# Interface edits in a nanobody designed against a Rieske protein

The target was a Rieske (2Fe-2S) protein from Cytophagaceae.

Target sequence: MDRQEFLKTCGMACIAGLGVASLLQSCTSSQYVTKSEIEGEYLKVLLTEFSANKKYVLVRAEQLNFPIYLYQVTPTEYSAVWMECTHQGAELSAHGEVLTCPAHGSEFDKTGQVMQGPAQSNLRKFKTKTDSQYVLIHLS

Starting nanobody, numbered sequentially along the chain: DVQLVESGGGLVQPGGSLRLSCAASESILAFFPMAWYRQGPGEQRELVAVIKSRDSTKYADSVKGRFTISRDNAKNMVYLLMSNLRPEDTAVYYCNRYSSGPWGQGTQVTVSS

Structure prediction before any mutation:
């Protein structure tokens, strides 16, 4: 698929009438890491997943029950939040730096803080650290 | 490494009940689906029940309505409540991550008069 076809597909979702969800799915599929692994209690994500133009990724390694929203605050500081809505447990969607619940419209920021109800509690957060190759998310 | 220890099996009469327990050594399992499997004499291991969350469970047709899987993430426990037991439920029961090994020793359930 050449660059022209890809850009037209993403840009023309509303015109086609069929493909809004498909185009959104196609455009948002680049948010998911393709390589991650769990070692002990740590989920490992390559530092090369991030760049100047890619400040967050979604991680769902090894059939995790929900994705993890992993945001790069600095090259050595990361925020990792569990994408289970604190209202009633629906899986969240990520739209840039806002996480939205499709069930009842709760919204959370990039660090899991509640911005809009009905959810009243912040998202579960994980501790993180880095080494020379990875961000390490402590699943606890 | 993560260890899973099954318990609660025993000898029970047809129509009786048992609750099986699965103790996990590490809390990491709270983030994954968990399952009960069973293996009867001379049979292959079969899936009995899966739990992702309180509201996300699946059951084999042969046990639906009679068995209930549950989990307590604070205690690192997964349970299987078995009711209205039948002789064909006789098996060694194992818990594990859904679609994964390695397997523990399991717990024997024997249903006979």
């Amino acid at each position: 698929m050449d660059r022209q076809e890809f850009l037209k597909t993403c840009g023309m979702a509303c015109i086609a009438g069929l493909g809004v969800a498909s185009l959104l799915q196609s455009c948002t599929s680049s948010q998911y890491v393709t390589k991650s692994e769990i070692e002990g209690e740590y989920l490992k994500v390559l530092l090369t997943e991030f760049s100047a133009n890619k400040k967050y990724v979604l991680v769902r390694a090894e059939q995790l029950n929900f994705p993890i929203y992993l945001y790069q605050v600095t090259p050595t500081e990361y925020s990792a939040v569990w994408m289970e809505c604190t209202h009633q447990g629906a899986e969240l969607s990520a739209h840039g730096e806002v996480l939205t619940c499709p069930a009842h419209g709760s919204e959370f920021d990039k660090t899991g803080q509640v911005m809009q109800g009905p959810a009243q509690s912040n998202l579960r957060k994980f501790k993180t650290k880095t080494d020379s190759q990875y961000v390490l998310i402590h699943l606890s | 490494d993560v260890q899973l220890v099954e318990s609660g099996g025993g000898l029970v009469q047809p129509g009786g009940s048992l609750r099986l327990s699965c103790a996990a050594s590490e809390s990491i399992l709270a983030f994954f689906p968990m399952a009960w499997y069973r293996q009867g004499p001379g049979e292959q291991r079969e899936l009995v029940a899966v739990i992702k969350s309180r509201d996300s469970t699946k059951y084999a047709d042969s046990v639906k309505g009679r068995f209930t899987i549950s989990r307590d993430n604070a205690k690192n426990m997964v349970y299987l409540l078995m009711s209205n037991l039948r002789p064909e439920d006789t098996a060694v029961y194992y818990c594990n991550r859904y679609s994964s090994g390695p397997w523990g020793q399991g717990t024997q359930v024997t249903v006979s008069s």

All structures and effects on binding were computational predictions, not measurements.

## 1. Ile28Leu and Phe32Val

The first mutant introduced Ile28Leu and Phe32Val into the binder's CDR1 loop. Ile28 had rested against target Glu41 and Leu139, and Phe32 against target Ile38, Glu62 and Leu64. The model judged it less likely to bind than the starting design, which remained the reference. It could not be placed reliably on the target. Losing the aromatic ring may have removed useful packing, but the edits were not tested separately.

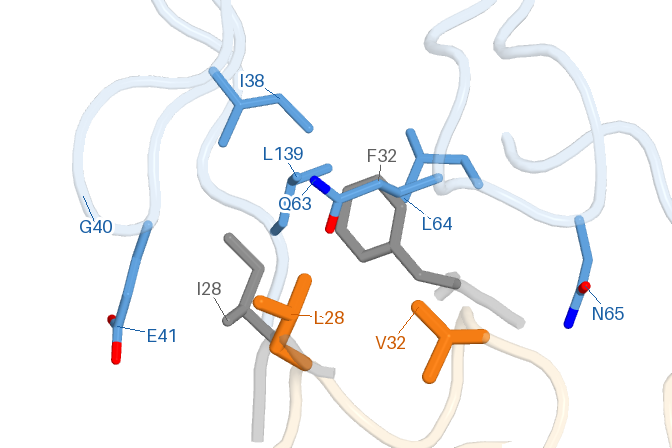
Ile28Leu and Phe32Val near target Ile38, Glu41, Leu64 and Leu139, with old side chains gray, new ones orange and target residues blue. Only one of the repeated predictions is pictured each time, with dashes for its possible hydrogen bonds; only those that persist from model to model count as bonds in the text.

## 2. Ser53Ala

Ser53Ala removed a hydroxyl from a CDR2 residue with no consistent target contact. Predicted binding became less likely, and the edit was set aside. No dependable binding position emerged, so contacts could not explain the decline.

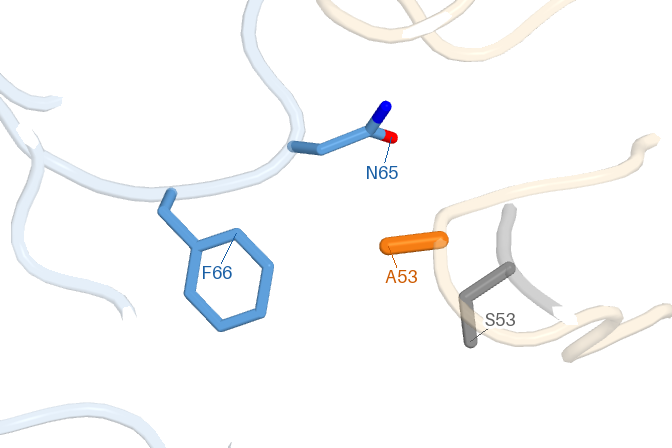
Ser53Ala beside target Asn65 and Phe66.

## 3. Phe31Tyr and Phe32Asp

Phe31Tyr and Phe32Asp made adjacent binder residues more polar. Phe31 had formed backbone hydrogen bonds with target Asn65 and lain against Trp82, Arg124, Phe126, Leu139 and Ser140, while Phe32 had touched target Ile38, Glu62 and Leu64. By the model, this mutant was less likely to bind, and it was dropped. Its placement was uncertain. A hydroxyl or carboxylate may have been costly to bury among these largely nonpolar neighbors.

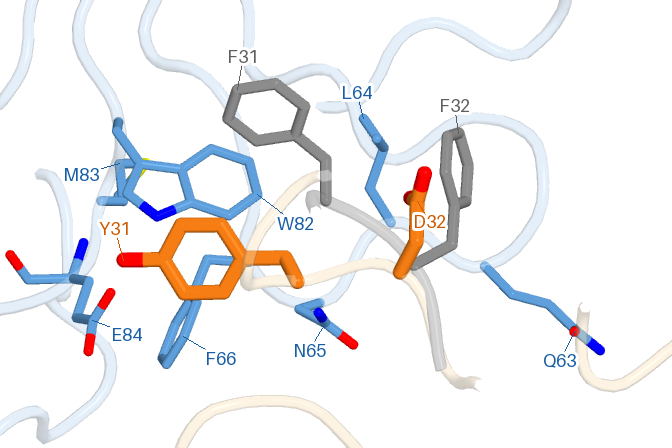
Phe31Tyr and Phe32Asp overlaid on the earlier design's pose, near target Leu64, Asn65 and Trp82.

## 4. Phe31Ile and Ser53Ala

Phe31Ile replaced the ring facing target Trp82 and Phe126, and Ser53Ala again altered the unengaged CDR2 serine. The model found the pair more likely to bind, and this mutant became the reference.

The binder shifted on the target. Ile31 kept its predecessor's contacts except Leu139, while Ala53 hydrogen-bonded through its backbone to target Asn65 and packed against Asn65 and Phe66. Binder Leu29 gained a backbone bond to Asn65, and Phe32 left target Ile38 and took over the Leu139 contact from binder Ile28. Comparison with the second mutant showed that Ile31 helped when Ala53 was present, perhaps because its smaller side chain let the loops settle differently.

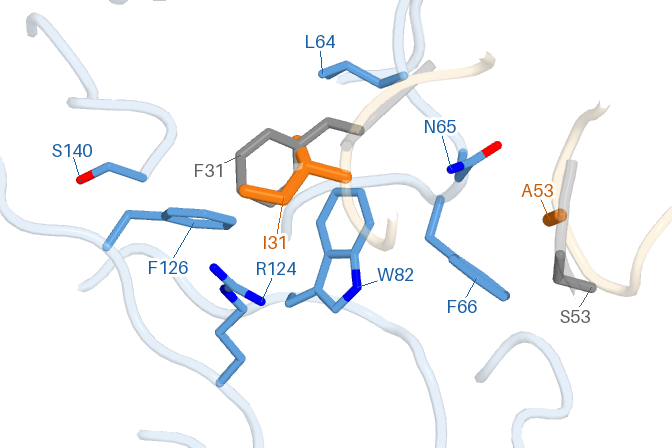
Phe31Ile and Ser53Ala with target Asn65, Phe66, Trp82 and Phe126.

## 5. Ser99Leu

Ser99Leu enlarged a CDR3 residue that had made no lasting contact with the target. The mutant was far more likely to bind, according to the model, and was carried forward. Leu99 lay against target Glu62, suggesting that a longer side chain reached surface that serine could not.

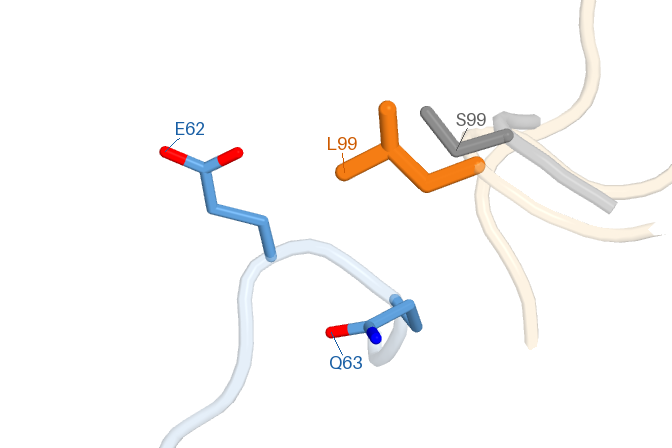
Ser99Leu beside target Glu62 and Gln63.

## 6. Pro33Met

Pro33Met replaced a CDR1 proline nestled against target Gln63, Leu64 and Asn65. The modelled likelihood of binding fell, so proline stayed. Met33, which unlike proline has a backbone NH, formed a main-chain hydrogen bond with Gln63 but lost the packing. Binder Arg97 also lost its bond to the backbone of target Gly40. The new bond apparently did not offset these losses.

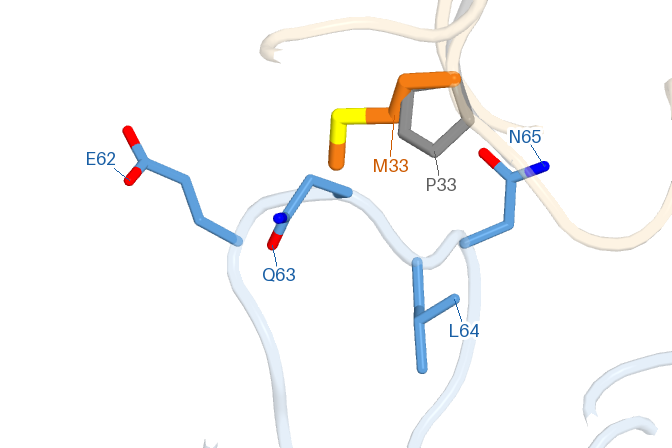
Pro33Met alongside target Glu62 through Asn65.

## 7. Ala30Arg

Ala30Arg changed a CDR1 residue whose backbone was hydrogen-bonded to target Asn65. It made binding more likely in the model and entered the reference. Arg30 kept that bond without adding side-chain contacts. Elsewhere, binder Glu26 formed a salt bridge with target Arg124, which Ile31 no longer touched, and binder Ser27 met target Ser140. The benefit was probably indirect, through an adjustment of the loop.

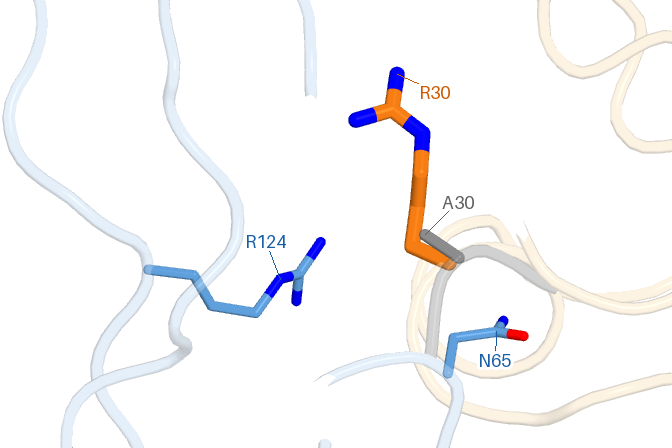
Ala30Arg with target Asn65 and Arg124.

## 8. Leu29Tyr and Pro33Gln

This mutant combined Leu29Tyr, at a residue that only grazed target Asn65, with Pro33Gln, at the proline lying on target Gln63 through Asn65. The model rated it about as likely to bind as the reference, which was retained. Tyr29 remained peripheral. Gln33 bonded to the backbones of target Glu62 and Gln63 but packed only against Gln63, and binder Tyr98 gained a hydrogen bond to Glu62. Added polar contacts may have balanced reduced packing.

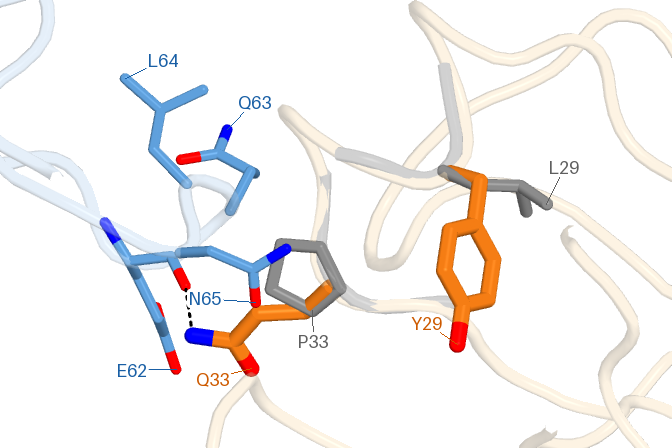
Leu29Tyr and Pro33Gln with target Glu62 through Asn65.

## 9. Leu29Trp

Leu29Trp put a bulky indole where the binder's leucine had brushed target Asn65. Binding was predicted to be less likely, and Leu29 was kept. Trp29 made similarly marginal contact, leaving no clear explanation at the interface.

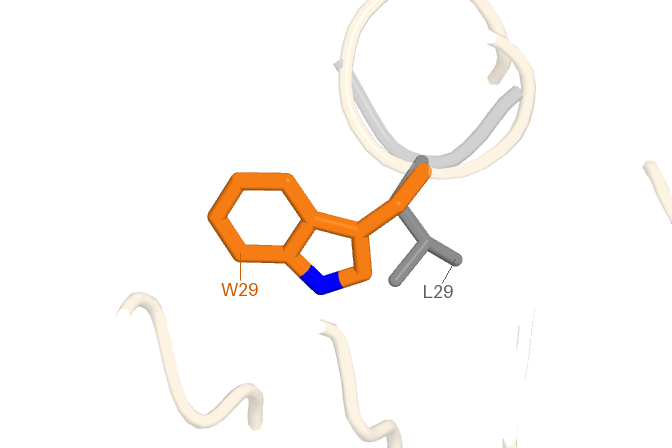
Leu29Trp, with no target residue near enough to be drawn.

## 10. Pro33Ile and Ser56Arg

Pro33Ile replaced the proline against target Gln63 through Asn65, while Ser56Arg changed a CDR2 residue without a regular target partner. Together they raised the computed likelihood of binding, and both were adopted.

Ile33 formed the main-chain bond with Gln63 while preserving proline's packing, a combination that neither methionine nor glutamine had achieved. Binder Ile31 added backbone bonding to target Asn65, and Arg56 remained unengaged. The contacts pointed to branched, nonpolar Ile33 as a plausible contributor, although no mutant isolated it.

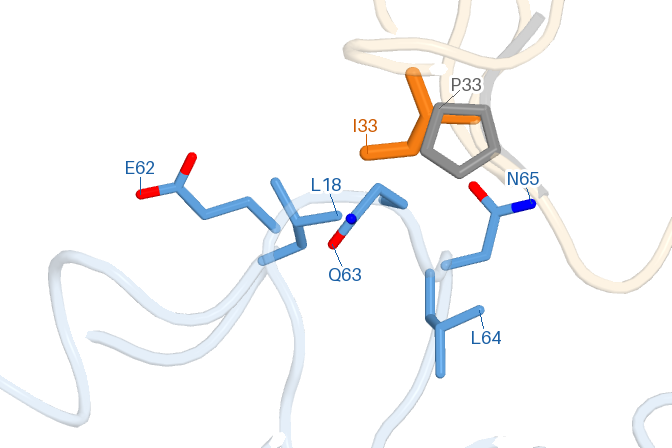
Pro33Ile alongside target Glu62 through Asn65.

## 11. Phe32Thr and Ile33Gln

Phe32Thr and Ile33Gln substituted polar side chains in CDR1. Phe32 had covered target Gln63, Leu64 and Leu139, and Ile33 had covered Gln63 through Asn65. The model considered the mutant far less likely to bind, and the reference stood.

Thr32 retained a backbone bond to Asn65 but none of the ring's packing, and Gln33 made the same contacts as in the eighth mutant. New contacts from binder Val2, Arg97 and Tyr98 did not compensate. Because Gln33 had been tolerated earlier, losing Phe32 seemed the larger cost, though losing Ile33 may have added to it.

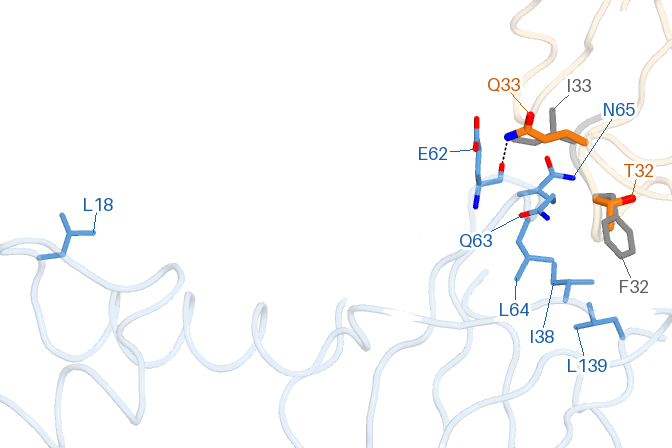
Phe32Thr and Ile33Gln with target Glu62 through Asn65 and Leu139.

## 12. Phe32Gln and Arg56Ile

Phe32Gln removed the ring from target Gln63, Leu64 and Leu139, and Arg56Ile altered a residue with no stable contact. The predicted chance of binding dropped sharply, and neither edit was kept.

Gln32 held only the backbone bond to Asn65, while Ile56 found no partner. The Glu26 salt bridge to target Arg124 disappeared, as did packing of Ser27 on target Ser140 and Ile31 on target Leu139, a contact the reference had regained. Binder Arg97 did pair with target Glu41. This mutant again suggested a need for nonpolar bulk at position 32, although Phe32 was never edited alone.

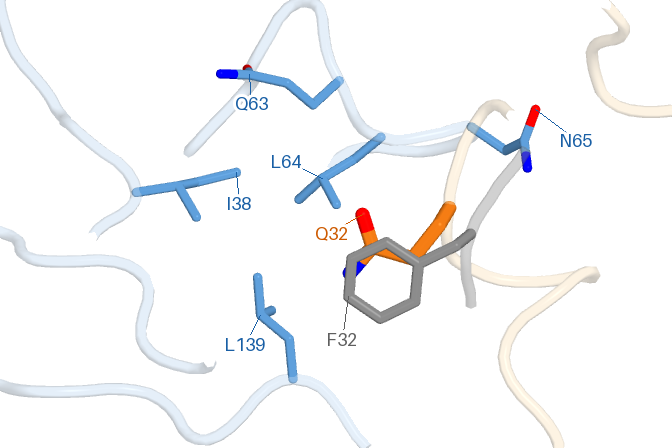
Phe32Gln among target Ile38, Gln63, Leu64, Asn65 and Leu139.

## 13. Leu99Glu

Leu99Glu introduced an acid where the binder's leucine had touched target Glu62. The likelihood of binding was essentially unchanged in the model, and Leu99 stayed. Glu99 sat near the like-charged Glu62, so the contacts did not explain this tolerance. Length may have mattered more than hydrophobicity here, since both leucine and glutamate extend beyond serine.

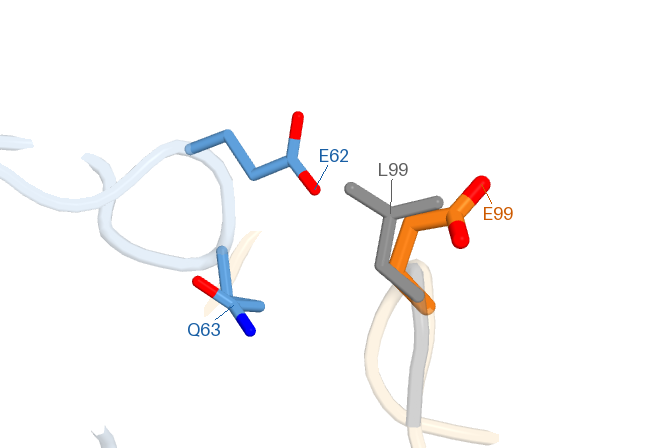
Leu99Glu beside target Glu62 and Gln63.

## 14. Ile31Val

Ile31Val shortened the binder side chain contacting target Trp82, Phe126, Leu139 and Ser140. This left the mutant less likely to bind, by the model, and isoleucine was retained. Val31 preserved the backbone bonds to Asn65 and contact with the aromatic residues but no longer reached Leu139 or Ser140. Valine was probably too small to span the patch.

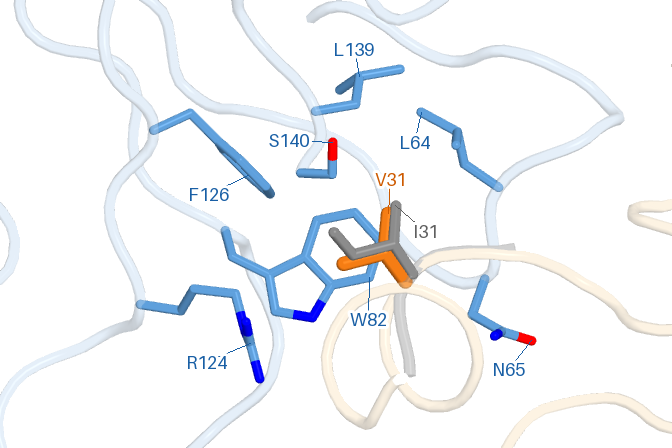
Ile31Val with target Trp82, Phe126, Leu139 and Ser140.

## 15. Arg54Leu

Arg54Leu removed a CDR2 charge that had skimmed target Gly89 and Ala90. The model saw binding as about equally likely, so the reference did not change. Leu54 only brushed target Gln88, consistent with a rim position that contributed little.

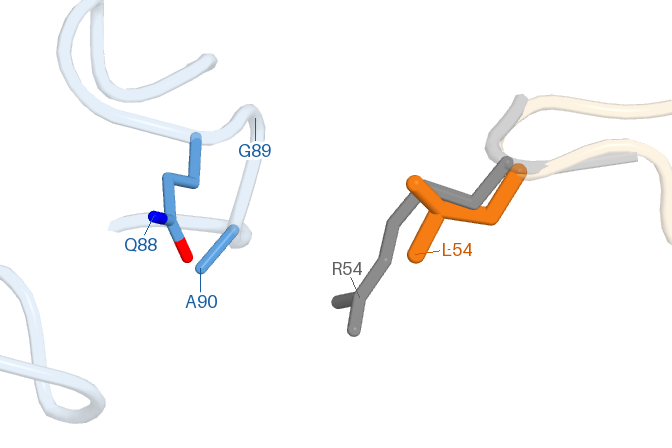
Arg54Leu near target Gln88, Gly89 and Ala90.

## The final design and the target's preferences

The best design was the tenth mutant, carrying Ala30Arg, Phe31Ile, Pro33Ile, Ser53Ala, Ser56Arg and Ser99Leu. By the model, it was far more likely to bind than the starting nanobody, and its interface was predicted with confidence.

Final sequence: DVQLVESGGGLVQPGGSLRLSCAASESILRIFIMAWYRQGPGEQRELVAVIKARDRTKYADSVKGRFTISRDNAKNMVYLLMSNLRPEDTAVYYCNRYLSGPWGQGTQVTVSS

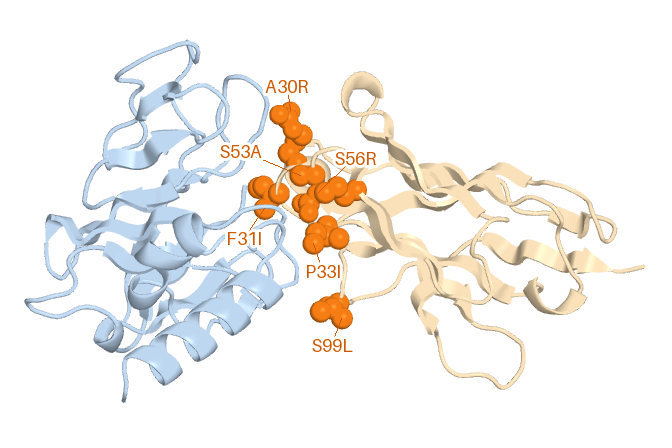
The final complex, with the target pale blue, the binder pale orange and side chains differing from the start as orange spheres.

The predictions favored a binder that gripped target Gln63 and Asn65 through backbone hydrogen bonds from positions 30 to 33 and 53, with fitted nonpolar side chains around them. In the preferred arrangement, Ile31 spanned target Trp82, Phe126, Leu139 and Ser140, Phe32 covered target Leu64 and Leu139, and Ile33 combined packing with a backbone bond. Position 99 favored a side chain longer than serine near target Glu62. Arg30 appeared to help indirectly, and Ala53 was favored only alongside Ile31.

The predictions argued against small or polar residues at binder position 32, shortening Ile31, methionine at 33 and tryptophan at 29. Positions 54 and 56 offered little direct contact, and extra hydrogen bonds brought no predicted gain when they came at the expense of packing.